# Fitting a minibinder to an anti-sigma F factor antagonist

A methionine projects from a helix of the anti-sigma F factor antagonist of Alkalibaculum, offering a flexible, oily side chain amid glycines and positive charges. This surface is the target for a 70-residue minibinder.

Target sequence: MELKTKIIEDSLYVKIVGELDHHTSEDIRNQVDSLLTSNNLKNLIFDLSQMNFMDSSGVGMFMGRYKKIKSKNGIPIMINIHNSNRRLLQMSGLFNIYNEYANLNKALIAIRGEDDE

Starting binder: SEKELAREILGAIIAIVNDSESLSKEQKKKIIAAAKKFTTAKELMKAMNVVNRAFLTDNWDFDLEEAVNQ

That methionine is target M63, and binder residues I16, F55 and L56 start out gathered around it. The binder's first and third helices supply most of the interface. All structures and binding outcomes here are computed predictions, not measurements.

Each variant is made from the best design so far. Target residues are labelled as such, and all others belong to the binder.

## 1. L5W and I16W

Carrying L5W and I16W, the modelled complex appears far less stable than the starting one. L5 originally rests on target M91, and I16 on target V59 and M63. The variant has no reliable pose, perhaps because one or both tryptophans are too bulky. The starting design stays.

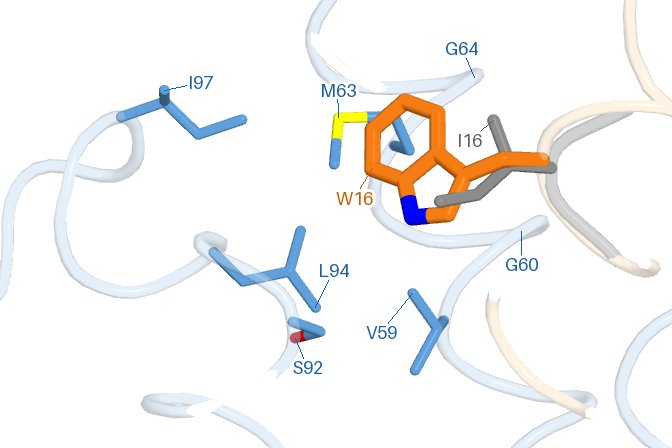
I16W laid onto the earlier pose, with the old side chain gray, the new one orange, and target residues including V59 and M63 blue. These views use one predicted model apiece and draw its polar contacts as dashes; the text follows the consensus of the predictions, so the two can differ.

## 2. L5Q and I16V

Judged against the starting design, L5Q and I16V confer greatly improved predicted binding, and both carry forward. Q5 still meets target M91, and V16 still meets target V59 and M63. Elsewhere, N52 now reaches target M63 and L56 reaches target K67. The smaller valine may let helix 3 settle closer, though either edit could be responsible.

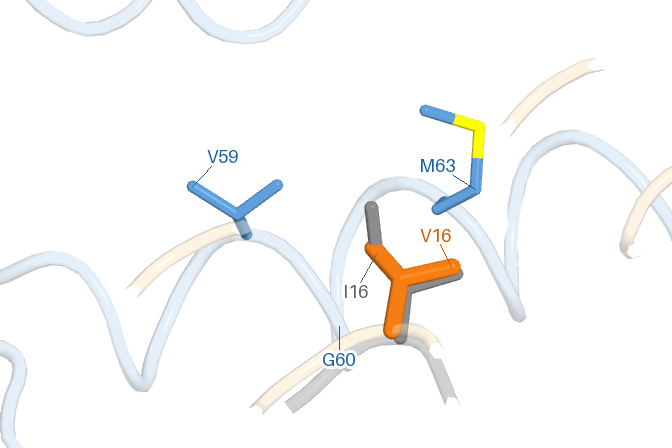
I16V beside target V59, G60 and M63.

## 3. I9V and A12R

With the best design so far as the baseline, I9V and A12R sharply lower predicted affinity. Beforehand, I9 lies against target M91 and A12 against target V59; afterwards, the binder cannot be placed with confidence. A long, charged arginine plausibly fits poorly where a methyl group met a nonpolar surface. Neither edit is kept.

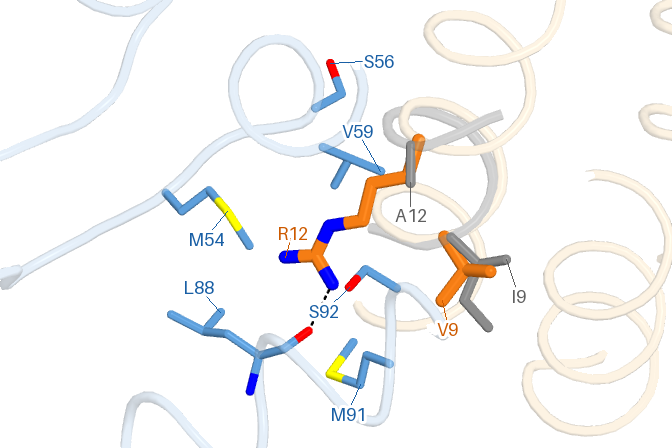
A12R and I9V near target V59, L88 and M91.

## 4. G11N and F55L

G11N and F55L are predicted to make a much poorer binder, and are dropped. Position 11 only grazes target S56 either way. In helix 3, L55 keeps phenylalanine's contacts with target M63 and K67 but loses target G64. A flat ring may cover that glycine better than a branched chain, although N11 could share the blame.

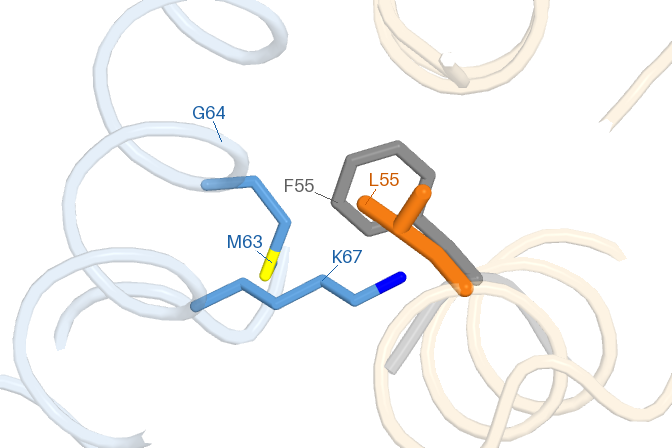
F55L beside target M63, G64 and K67.

## 5. A15S

Under A15S, predicted binding is better, and the edit carries forward. Alanine in helix 1 simply rests against target S57. Serine keeps that contact and adds hydrogen bonds to the backbone of target S57 and G60, while the starting salt bridge between D19 and target R65 reappears. A small hydroxyl seems well suited to this glycine-rich stretch, where little shields the backbone.

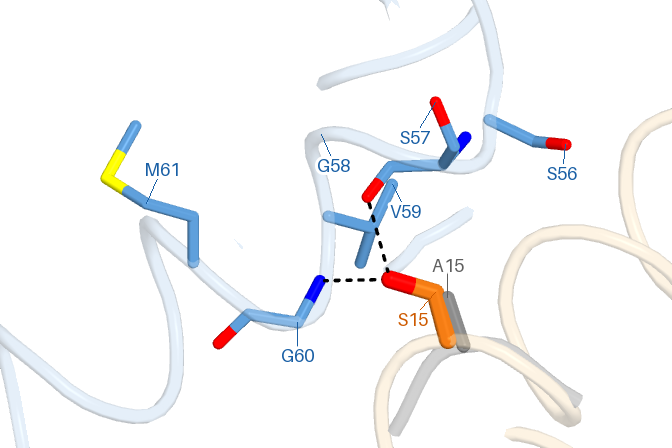
A15S beside target S57 and G60.

## 6. S15L and V16A

If the binder acquires S15L and V16A, the complex is expected to be far less stable. No dependable pose emerges, and both edits are discarded. Leucine lacks a hydroxyl to bond with the target backbone, and alanine offers target V59 and M63 less surface than valine did. Either loss could matter.

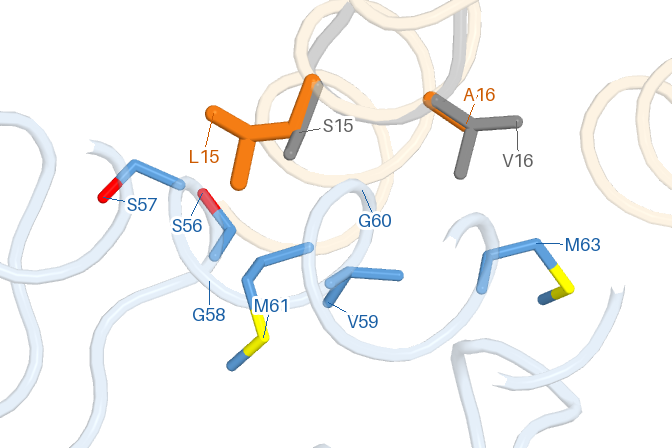
S15L and V16A laid onto the earlier pose, near target S57, V59, G60 and M63.

## 7. F55M and D58Y

Carrying F55M and D58Y, the modelled complex appears far less stable than the best design so far. The edits remove the ring lying across target M63, G64 and K67, along with the loop charge that pairs with that lysine. With the new pose uncertain, neither loss can be singled out. F55 and D58 stay.

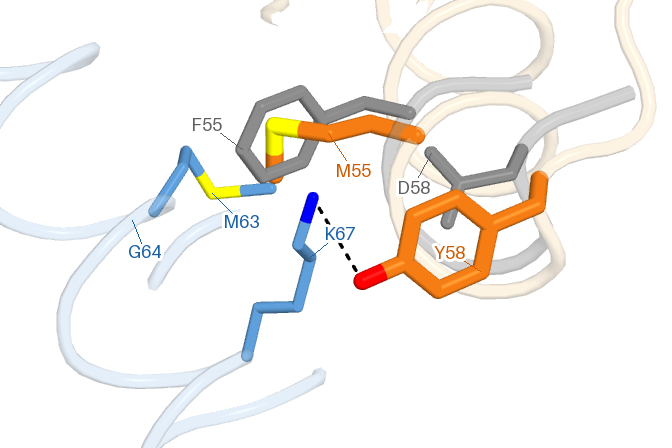
F55M and D58Y near target M63, G64 and K67.

## 8. D19E and M48L

Judged against the best design so far, D19E and M48L confer improved predicted binding, and both carry forward. E19 retains aspartate's salt bridges to target R29 and R65 and its contact with target G60, and now also presses against target R29 and G64. L48 sits on target S92, as methionine did.

Elsewhere, E8 gains a backbone hydrogen bond with target S56 and contact with target L88, while Q5 and V16 lose their packing against the target. Glutamate's extra reach is a plausible cause of the gain, but M48L may contribute.

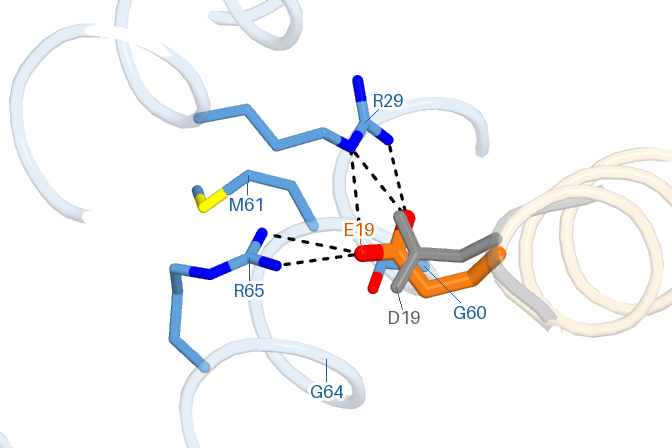
D19E among target R29, G60, G64 and R65.

## 9. A12H and F55H

A12H and F55H sharply lower predicted affinity from this new baseline, and are set aside. H12 keeps target V59, hydrogen-bonds to target S56 and reaches target L88 and S92, while H55 loses target G64. Added contacts need not help: histidine may crowd position 12, or be too polar to replace phenylalanine at 55.

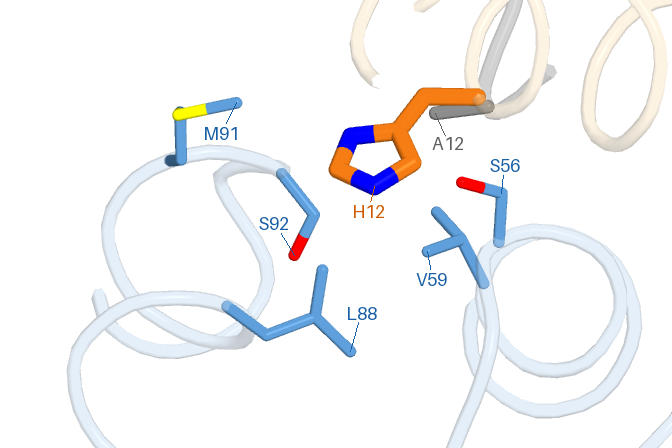
A12H among target S56, V59, L88 and S92.

## 10. M45I and D58Y

Against the best design so far, M45I and D58Y are predicted to make a poorer binder. Isoleucine in helix 3 loses methionine's steady contact with target M91. Tyrosine still touches target K67 but cannot form aspartate's salt bridge. Lost reach, lost charge or both could explain the result, and neither edit is kept.

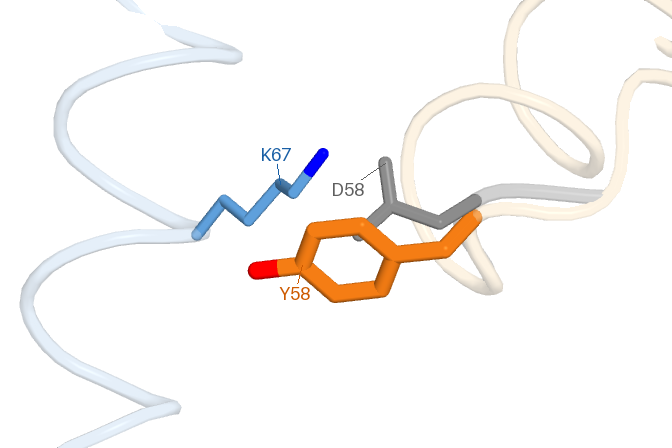
D58Y beside target K67.

## 11. S15D

Under S15D, predicted binding is worse, so serine stays. Aspartate forms a salt bridge with target R29 and bonds to the backbone of target V59 and G60. However, E19 stops packing against target R29, and E8 loses its bond to target S56. The new acid may compete with E19, or be costly to strip of water.

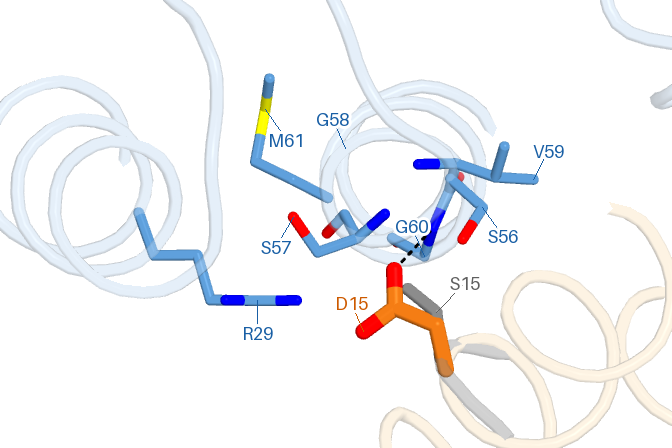
S15D near target R29, S57, V59 and G60.

## 12. A12E and E19T

With A12E and E19T, the complex is expected to be far less stable, and both edits are dropped. There is no trustworthy pose to inspect. A12E brings charge to a position that faced nonpolar target V59, while E19T removes the charge that paired with target R29 and R65, so both are plausible liabilities.

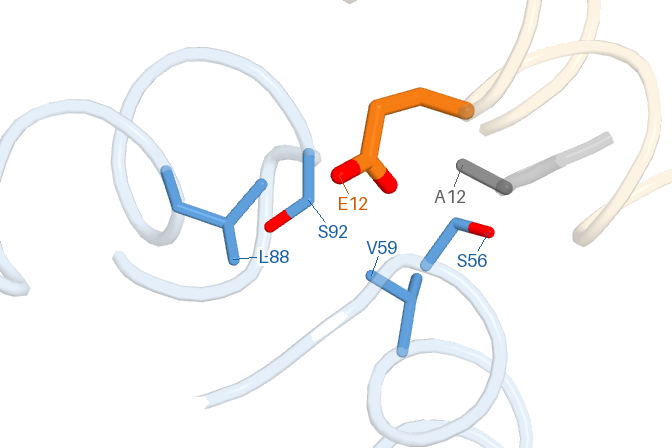
A12E near target S56, V59, L88 and S92.

## 13. M45L and N49Q

Carrying M45L and N49Q, the modelled complex appears about as stable as the best design so far, which stays in place. Leucine preserves the contact with target M91 that isoleucine lost, suggesting that shape matters at position 45. Position 49 has no lasting contact with the target as either amide.

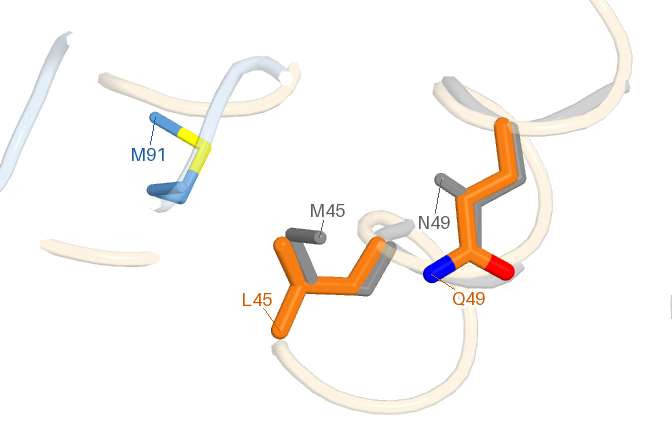
M45L and N49Q with target M91.

## 14. S15N and L56F

S15N and L56F confer diminished predicted binding and are not retained. N15 hydrogen-bonds to target S56 instead of target S57 and G60. F56 keeps target M63 and Y66 and adds target I97, but other contacts fade, including that of N52 with target M63. The larger side chains may shift how the binder sits.

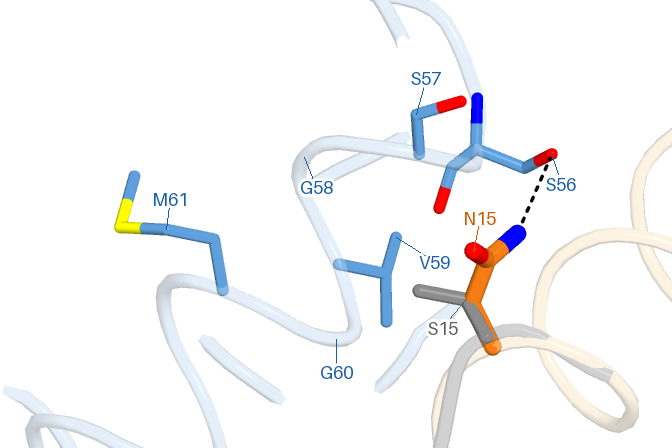
S15N beside target S56, S57 and G60.

## 15. Q5S and E8G

With the best design so far as the baseline, Q5S and E8G lower predicted affinity. Position 5 has little contact before or after. G8, however, merely brushes target S56, giving up glutamate's backbone bond there and its packing against target L88 and M91. Glycine may also loosen helix 1. Q5 and E8 remain.

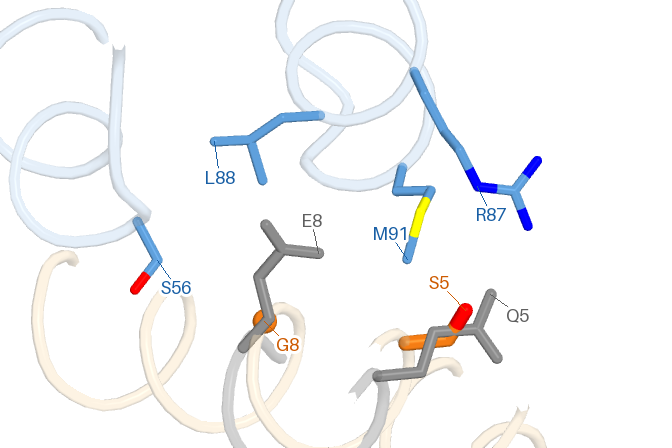
E8G and Q5S near target S56, R87, L88 and M91.

## 16. L56Y and D58E

L56Y and D58E are predicted to make a poorer binder, and are left behind. Y56 holds on to target M63 and Y66 and adds target I97. E58 keeps the salt bridge to target K67 and also leans against it. These contacts do not explain the decline.

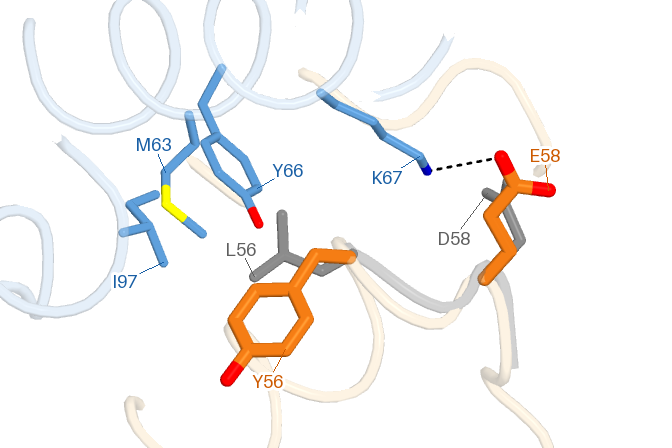
L56Y and D58E with target M63, Y66, K67 and I97.

## 17. G11E and S15L

Under G11E and S15L, predicted binding is far worse, and neither edit is adopted. The binder finds no convincing pose. Leucine again removes the hydroxyl beside target S57 and G60, making it a likely culprit, though glutamate also adds bulk and charge where glycine only skimmed target S56.

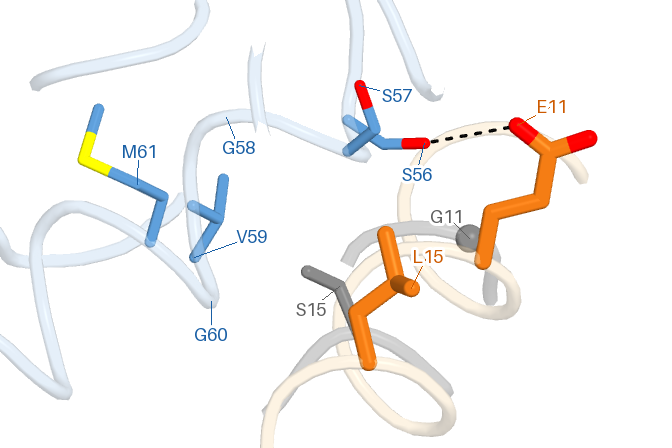
S15L and G11E near target S56, S57 and G60.

## 18. I9V and S15H

If the binder acquires I9V and S15H, the complex is expected to be less stable. The shorter V9 scarcely reaches target M91. H15 lies against target S56 and S57 without serine's hydrogen bonds, and E8 loses its hold on target S56, L88 and M91. Helix 1 seems less well seated, and both edits are dropped.

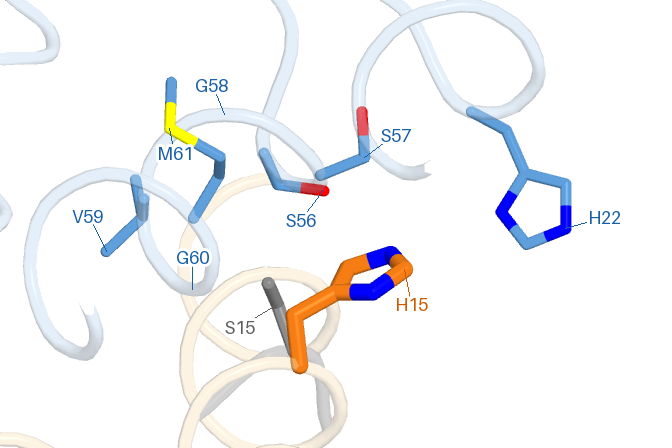
S15H near target H22, S56, S57 and G60.

## 19. E19Q and F55I

Carrying E19Q and F55I, the modelled complex appears far less stable, so neither is kept. Neutral Q19 touches target G60 and hydrogen-bonds to target R65, but the salt bridges are gone. I55 keeps the backbone bond to target K67 while losing the ring's packing on target M63, G64 and K67. Both losses probably contribute.

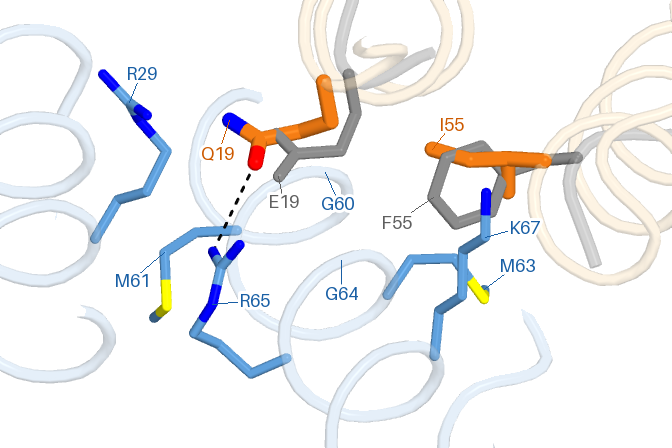
E19Q and F55I with target R29, M63, G64, R65 and K67.

## The final design and what this target wants

The best design overall is variant 8, which carries L5Q, A15S, I16V, D19E and M48L. It is predicted to bind far better than the start, and its interface is modelled with confidence.

Final binder: SEKEQAREILGAIISVVNESESLSKEQKKKIIAAAKKFTTAKELMKALNVVNRAFLTDNWDFDLEEAVNQ

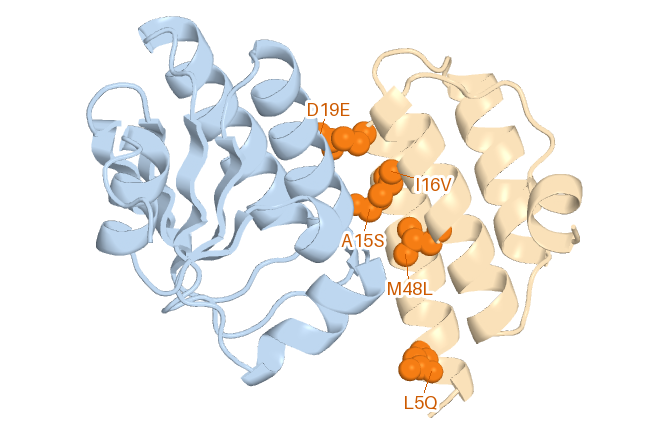
The final complex, with the target pale blue, the binder pale orange and side chains that differ from the start as orange spheres.

On helix 1, the predictions favor small residues facing target S56 through G60. Serine at 15 has the clearest support, outperforming both alanine and aspartate in single edits, probably because it bonds to the backbone without bulk or charge. The other preferences come from paired edits and are less certain. They point to alanine at 12 and valine at 16, with E8 and I9 covering target M91. Position 19 appears to suit a long acid that reaches target R29 and R65.

On helix 3, the predictions favor phenylalanine at 55 across target M63, G64 and K67, and leucine at 56 against target M63 and Y66. Methionine or leucine serves at 45. L48 and N52 meet target S92, and aspartate at loop position 58 pairs with target K67.

The predictions argue against bulky or charged residues at 12 and 15, tryptophan at 16, glycine at 8, a neutral residue at 19, aromatic rings at 56 or 58, and every replacement tried for F55. Overall, they favor small side chains where the target's backbone is exposed, nonpolar ones on its methionines, and acids at 19 and 58 to meet its positive charges.